This handout concerns a binding site on the retrotransposon Copia-like N-terminal domain-containing protein from Mesangiospermae. The binder is an antibody Fv, one heavy-chain and one light-chain variable domain. All structures and binding outcomes here are computer estimates derived from modelled interfaces; nothing has been measured.

Target sequence: MAMSGAKFEVVKFNGEGNFGLWQTRVKDLLAQQGILKALQSTKPASMEDEDWEELQQRATGTIRLCLADDIMYHVMDLTSPREIWSKLESQFMS

Starting design: VH: EVQLVQSGAEVKKPGASVKVSCKASGYTFTSYAMSWVRQAPGQRLEWMGYILPKNGKTKYNEKFTGRVTITRDTSASTAYMELSSLRSEDTAVYYCAREPNSSLSDDFDYEIYWGQGTLVTVSS VL: DIQMTQSPSSLSASVGDRVTITCRASQDIEEDLNWYQQKPGKAPKLLLYYAKVLASGVPSRFSGSGSGTDYTLTISSLQPEDFATYFCQQDYDDPWTFGGGTKVEIK

Residues are numbered sequentially along each chain.

The site poses a mixed chemical problem. The target offers positive charges (Lys27, Lys37, Arg58, Arg82) close to negative ones (Asp28, Asp51, Glu54), along with greasy patches (Ala31, Leu36) and a loop of small residues around Ala45 and Ser46. A binder has to match each charge with its opposite, cover the greasy parts, and still fit closely against the small loop. Each trial below changes the best design so far.

## Trial 1: heavy-chain S103T/F108N

Does S103T/F108N, a pair of mutations in CDR-H3, make this binder a weaker binder of the target?

Result: No, a stronger one is predicted, and the pair is carried forward. In the starting design, the backbone of Ser103 hydrogen-bonds to target Asp51, while Phe108 lies against Ile35, Leu55 and Arg58. Thr103 instead packs against Asp51 and Glu54, and Asn108 makes no lasting contact. Heavy-chain Ser102 gains a hydrogen bond to the backbone of Gly34. The contacts don't explain why giving up the Phe108 packing pays, and this trial alone can't divide the credit.

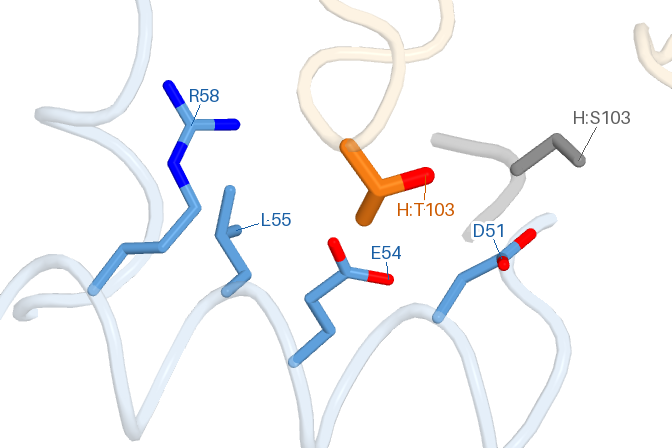
Heavy-chain S103T near target Asp51, Glu54, Leu55 and Arg58, with the old side chain in gray, the new one in orange and the target's residues in blue. The close-ups each come from a single predicted structure, whose polar contacts are dashed; some don't hold up in repeat predictions, and the text doesn't count them.

## Trial 2: heavy-chain T103S

What happens to binding in the T103S variant, which restores serine in CDR-H3 but keeps Asn108?

Result: It likely goes up, so this becomes the best design so far. Ser103 still packs against Asp51 and Glu54, and it adds a side-chain hydrogen bond to Asp51 and a backbone one to Arg58. Perhaps the smaller side chain settles closer to the target. The design now differs from the start only by F108N, so that mutation alone is predicted to help, and S103T was not needed.

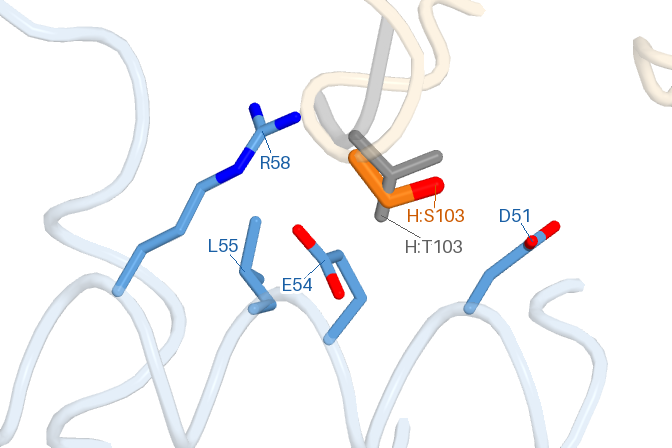
Heavy-chain T103S near target Asp51, Glu54, Leu55 and Arg58.

## Trial 3: heavy-chain Y50H/S103K

Does Y50H/S103K, one mutation in CDR-H2 and one in CDR-H3, help or hurt?

Result: It hurts, by a wide margin in the prediction, and both mutations are dropped. Tyr50 hydrogen-bonds to the backbone of Ala45 and packs on Ala45 and Ser46; His50 keeps only the packing. Lys103 gains a salt bridge with Asp51 but loses the backbone bond to Arg58. Elsewhere, heavy-chain Asn101 loses its bond to Asp51, and light-chain Val53 its contact with Gln32. Lysine may be repelled by nearby Arg58, but the two mutations can't be separated here.

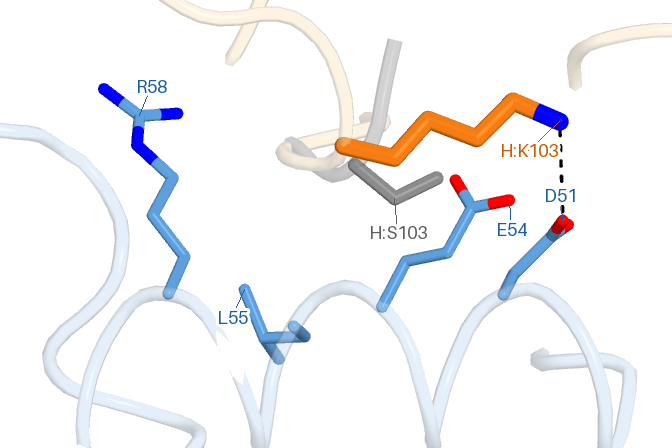
Heavy-chain S103K near target Asp51, Glu54, Leu55 and Arg58.

## Trial 4: heavy-chain E99D, light-chain Y49W

Determine whether the variant with heavy-chain E99D (CDR-H3) and light-chain Y49W (framework) retains, exceeds, or falls short of the binding of the best design so far.

Result: It is predicted to fall short, and the best design stands. Asp99 keeps the hydrogen bond that Glu99 makes to Ser46. Tyr49 only grazes Ala31, whereas Trp49 covers Ala31, Leu36 and Lys37. The whole binder shifts, however: Ser102 loses its bonds to Gly34 and Arg58, and Asn101 trades Asp51 for Lys37. The bulk of tryptophan may force this shift, though E99D could contribute.

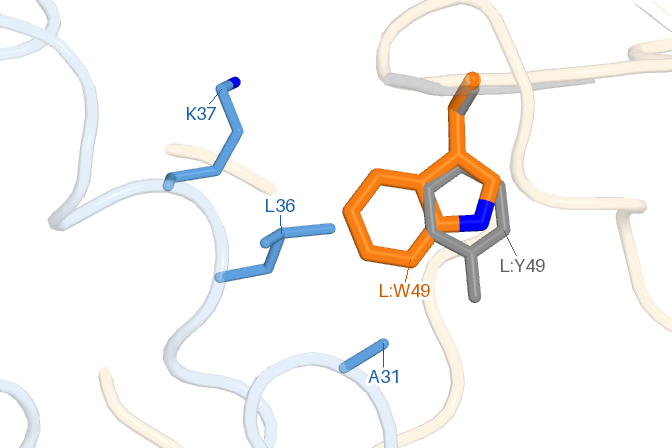
Light-chain Y49W near target Ala31, Leu36 and Lys37.

## Trial 5: light-chain E30Y/E31D

Does E30Y/E31D, in CDR-L1, make this binder a weaker binder of the target?

Result: Yes, much weaker by prediction, and the glutamates stay. Glu30 forms a salt bridge with Arg82, and Glu31 forms one with Lys27. The model can't place the variant reliably, so its new contacts can't be read. Tyrosine has no charge to offer Arg82, which is a likely part of the loss; Asp31 keeps its charge on a shorter side chain, and its share is unknown.

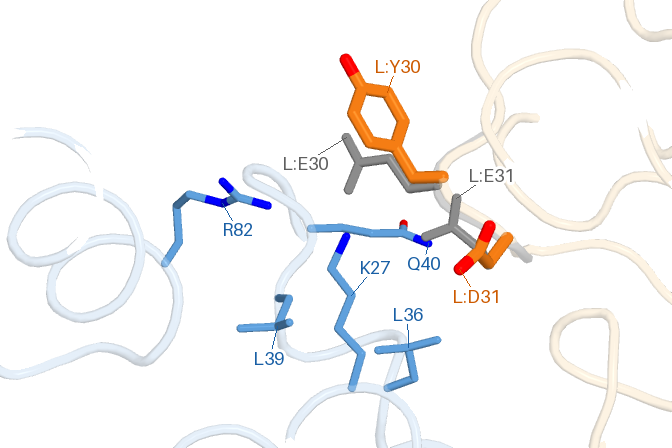
Light-chain E30Y/E31D near target Lys27, Leu36, Leu39, Gln40 and Arg82.

## Trial 6: heavy-chain Y50L

What happens to binding in the Y50L variant, changed in CDR-H2?

Result: It likely goes up, and Leu50 is carried forward. Tyr50's hydrogen bond to the backbone of Ala45 disappears, but Leu50 still packs on Ala45 and Ser46. Two heavy-chain neighbors join in: Ala33 now touches Ser46, and Lys59 touches Ala45. A smaller, greasy side chain probably lets more of the heavy chain close around this loop.

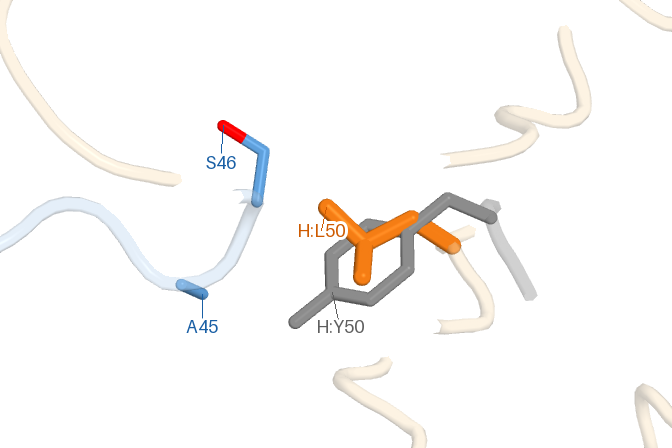
Heavy-chain Y50L near target Ala45 and Ser46.

## Trial 7: heavy-chain S103L, light-chain Y50R

Does the combination of heavy-chain S103L (CDR-H3) and light-chain Y50R (CDR-L2) help or hurt?

Result: It hurts badly, according to the prediction, and neither mutation is kept. Ser103 packs on Asp51 and Glu54. Light-chain Tyr50 covers Ala31, Gly34, Leu36 and Lys37 and hydrogen-bonds to the backbone of Lys37. The variant's pose is too uncertain to interpret. Arginine would place a positive charge near Lys37, a plausible problem, but the pair doesn't show which mutation does the damage.

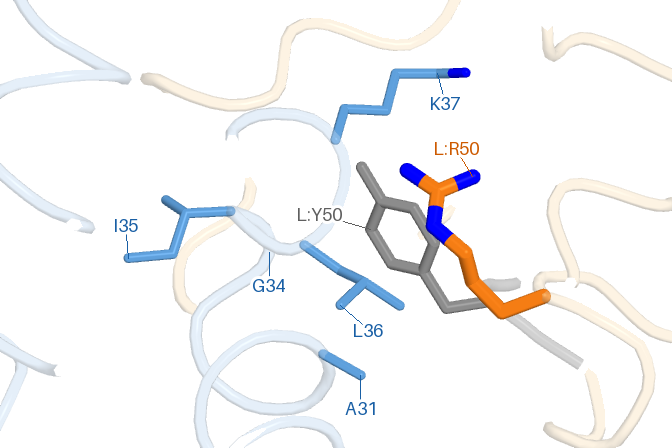
Light-chain Y50R near target Ala31, Gly34, Ile35, Leu36 and Lys37.

## Trial 8: light-chain D94F

Determine whether the D94F variant, changed in CDR-L3, retains, exceeds, or falls short of the binding of the best design so far.

Result: It is expected to fall short, so Asp94 stays. Asp94 hardly contacts Ala45, while Phe94 packs on both Ala45 and Ser46 and light-chain Trp96 also reaches Ser46. In exchange, the heavy chain loses Ala33's contact with Ser46, Leu50's with Ala45 and Glu99's hydrogen bond to Ser46. The large ring probably crowds the heavy chain off the loop.

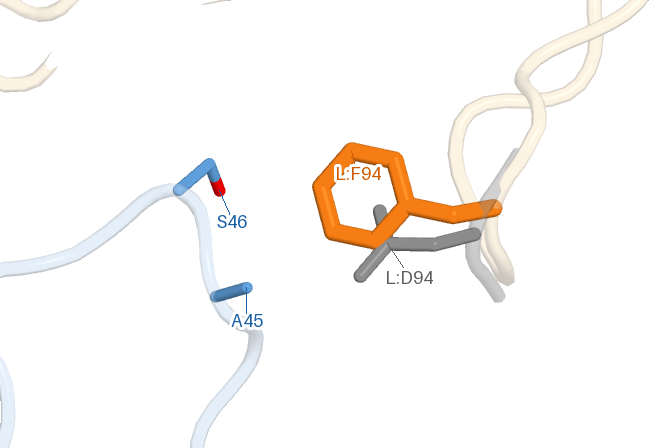
Light-chain D94F near target Ala45 and Ser46.

## Trial 9: heavy-chain A33G

Does A33G, in CDR-H1, make this binder a weaker binder of the target?

Result: Yes, weaker by prediction, and alanine is retained. Ala33 packs on Ser46; Gly33, lacking a side chain, makes no lasting contact. Glu99 still packs on Ser46 but no longer hydrogen-bonds to it. Losing even one methyl group seems to loosen the fit here.

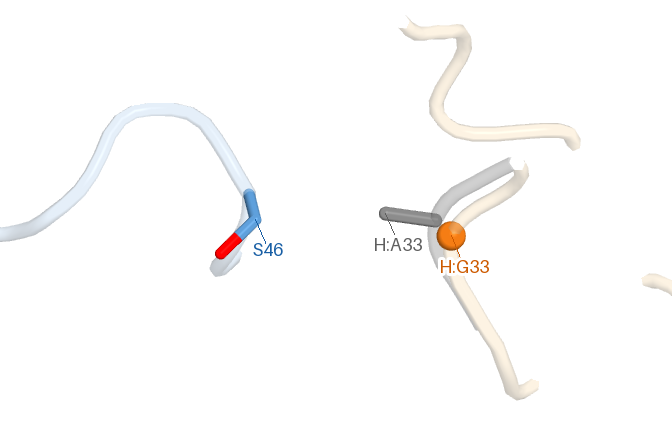
Heavy-chain A33G near target Ser46.

## Trial 10: light-chain Y50D

What happens to binding in the Y50D variant, changed in CDR-L2?

Result: It likely goes down, and by a lot, so Tyr50 stays. Asp50 still touches Ala31 and Leu36 but loses Gly34, Lys37 and the hydrogen bond to the Lys37 backbone. Light-chain Asp32 also loses its salt bridge with Lys37. Aspartate is probably too small to replace the tyrosine ring, and its negative charge gains no contact with Lys37.

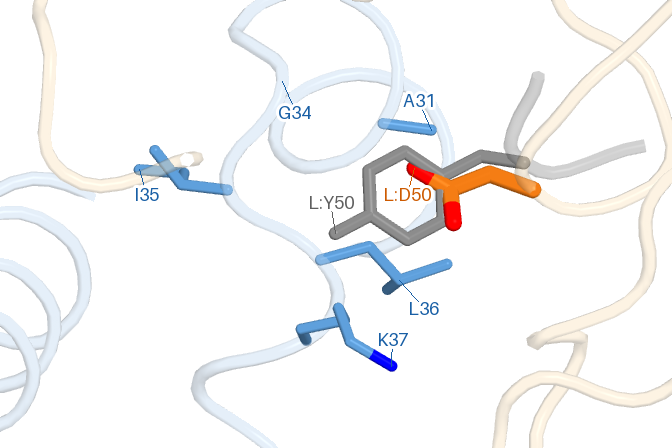
Light-chain Y50D near target Ala31, Gly34, Ile35, Leu36 and Lys37.

## Trial 11: heavy-chain L52F

Does L52F, in CDR-H2, help or hurt?

Result: It hurts, with a large predicted loss, and Leu52 remains. Leu52 packs on Ser46 alone, while Phe52 spreads over Ser46, Met47 and Glu48. Yet Ala33 and Glu99 lose their contacts with Ser46, and Leu50 its contact with Ala45. The bulkier ring likely props the neighboring residues away.

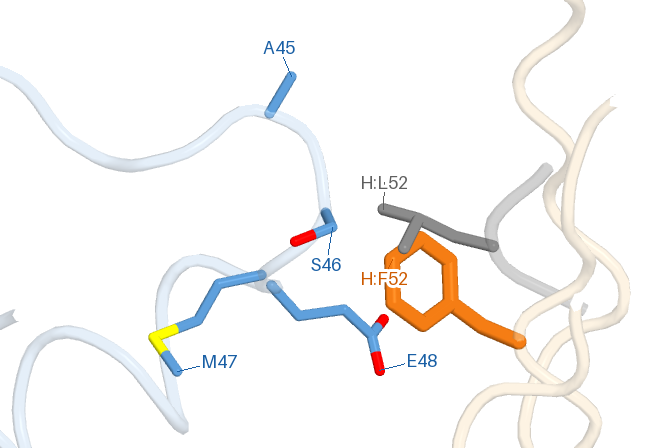
Heavy-chain L52F near target Ala45, Ser46, Met47 and Glu48.

## Trial 12: light-chain V53L

Determine whether the V53L variant, changed in CDR-L2, retains, exceeds, or falls short of the binding of the best design so far.

Result: It falls far short in the prediction, and valine stays. Both Val53 and Leu53 pack on Ala31 and Gln32, and the variant even gains a backbone hydrogen bond from light-chain Tyr92 to Gln40. The contacts don't explain the drop.

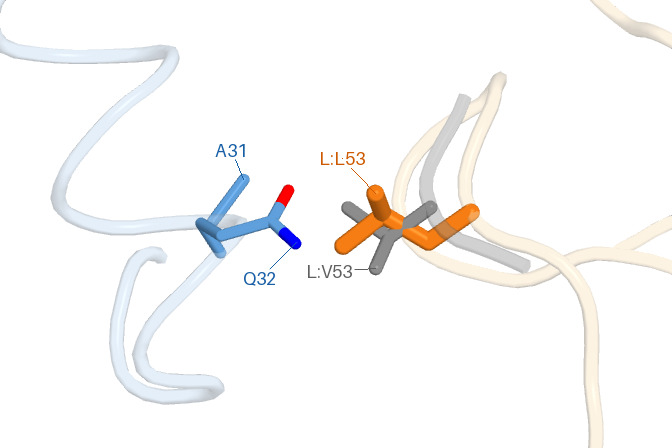
Light-chain V53L near target Ala31 and Gln32.

## Trial 13: light-chain Y50L

Does Y50L, this time in the light chain's CDR-L2, make this binder a weaker binder of the target?

Result: Yes, much weaker by prediction, and Tyr50 is kept again. The variant's placement is too uncertain for its contacts to be read. Leucine is greasy enough for Ala31 and Leu36, but it can't make tyrosine's side-chain hydrogen bond to the Lys37 backbone, which may be part of the loss.

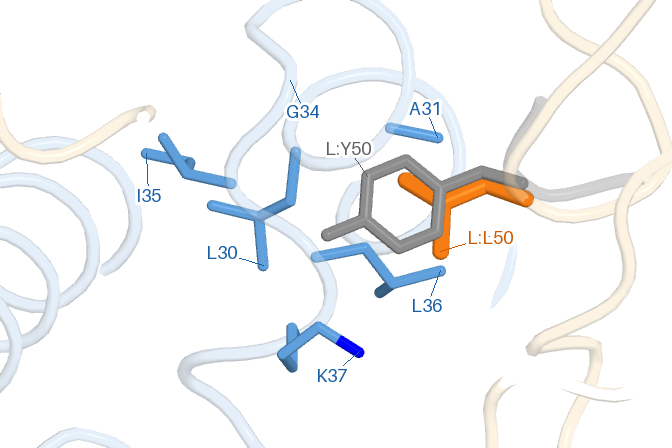
Light-chain Y50L near target Leu30, Ala31, Gly34, Ile35, Leu36 and Lys37.

## Trial 14: heavy-chain L50K

What happens to binding in the L50K variant, changed in CDR-H2?

Result: It likely goes down sharply, so Leu50 stays. Lys50 hydrogen-bonds to Ser46 but no longer covers Ala45. Heavy-chain Lys57 gains a salt bridge with Glu48, and light-chain Asp94 a hydrogen bond to Ser46. Against that, Ala33 and Leu52 lose Ser46, and Lys59 loses Ala45. A long, charged side chain probably suits this small surface poorly.

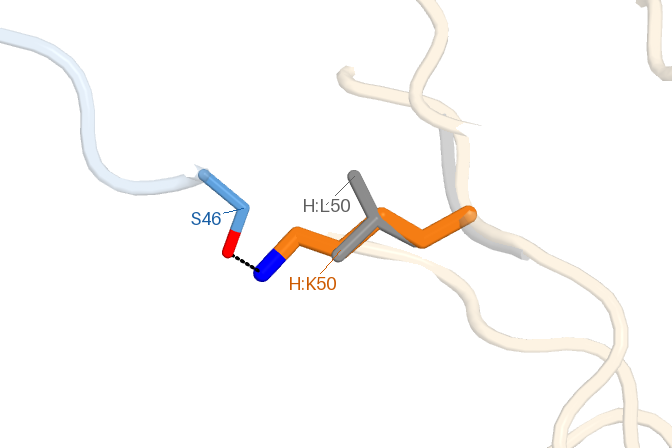
Heavy-chain L50K near target Ser46.

## Trial 15: light-chain Y50T

Does Y50T, in CDR-L2 of the light chain, help or hurt?

Result: It hurts, and the predicted loss is large; the mutation is dropped. Thr50 touches only Leu36, and the binder shifts. Asn101 and Ser102 in the heavy chain lose their bonds to Asp51, Gly34 and Arg58, while light-chain Glu30 gains a salt bridge with Lys27. Threonine has a hydroxyl group but no ring, and is probably too small to fill the space.

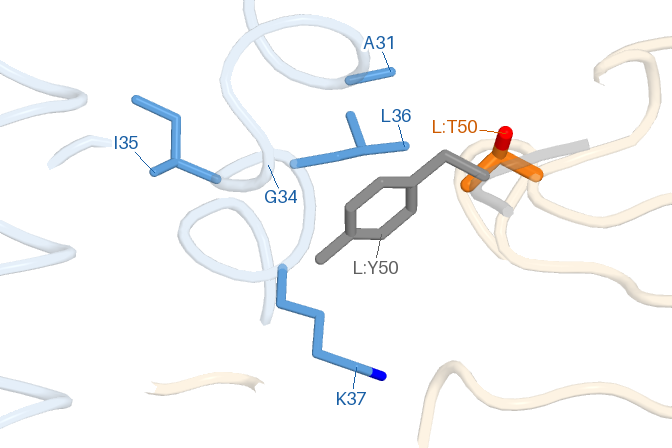
Light-chain Y50T near target Ala31, Gly34, Ile35, Leu36 and Lys37.

## The best design overall

The best design is the one reached in Trial 6. It differs from the start by heavy-chain Y50L/F108N and is predicted to bind far better.

Final design: VH: EVQLVQSGAEVKKPGASVKVSCKASGYTFTSYAMSWVRQAPGQRLEWMGLILPKNGKTKYNEKFTGRVTITRDTSASTAYMELSSLRSEDTAVYYCAREPNSSLSDDNDYEIYWGQGTLVTVSS VL: DIQMTQSPSSLSASVGDRVTITCRASQDIEEDLNWYQQKPGKAPKLLLYYAKVLASGVPSRFSGSGSGTDYTLTISSLQPEDFATYFCQQDYDDPWTFGGGTKVEIK

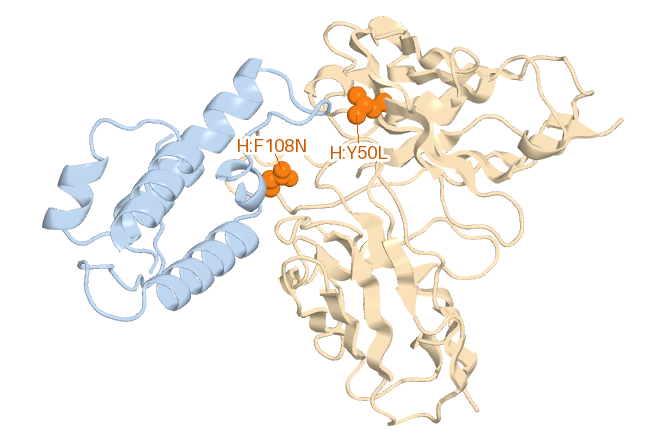
The whole final complex, with the target in pale blue, the binder in pale orange and the side chains that differ from the start as orange spheres.

## What this target wants from a binder

The predictions favor a large aromatic side chain with a hydroxyl group at light-chain position 50, over Ala31, Leu36 and Lys37. Aspartate, leucine and threonine all fail there, and arginine fails in a pair. They also favor acids at light-chain 30 and 31, facing Arg82 and Lys27, though those two were changed only together. Light-chain Asp32 and Lys52 pair with Lys37 and Asp28 and remain untested.

Around Ala45 and Ser46, the predictions favor compact side chains: alanine at heavy-chain 33 and leucine at 50 and 52. Phenylalanine at heavy-chain 52 or light-chain 94 is best avoided, as is lysine at heavy-chain 50. Serine suits heavy-chain 103, beside Asp51 and Glu54; threonine does less well, while lysine and leucine were tried only in losing pairs. Asparagine is preferred to phenylalanine at heavy-chain 108, and valine to leucine at light-chain 53, for reasons the contacts don't show.

The broader lesson is that a new contact counts only if the neighboring ones survive it.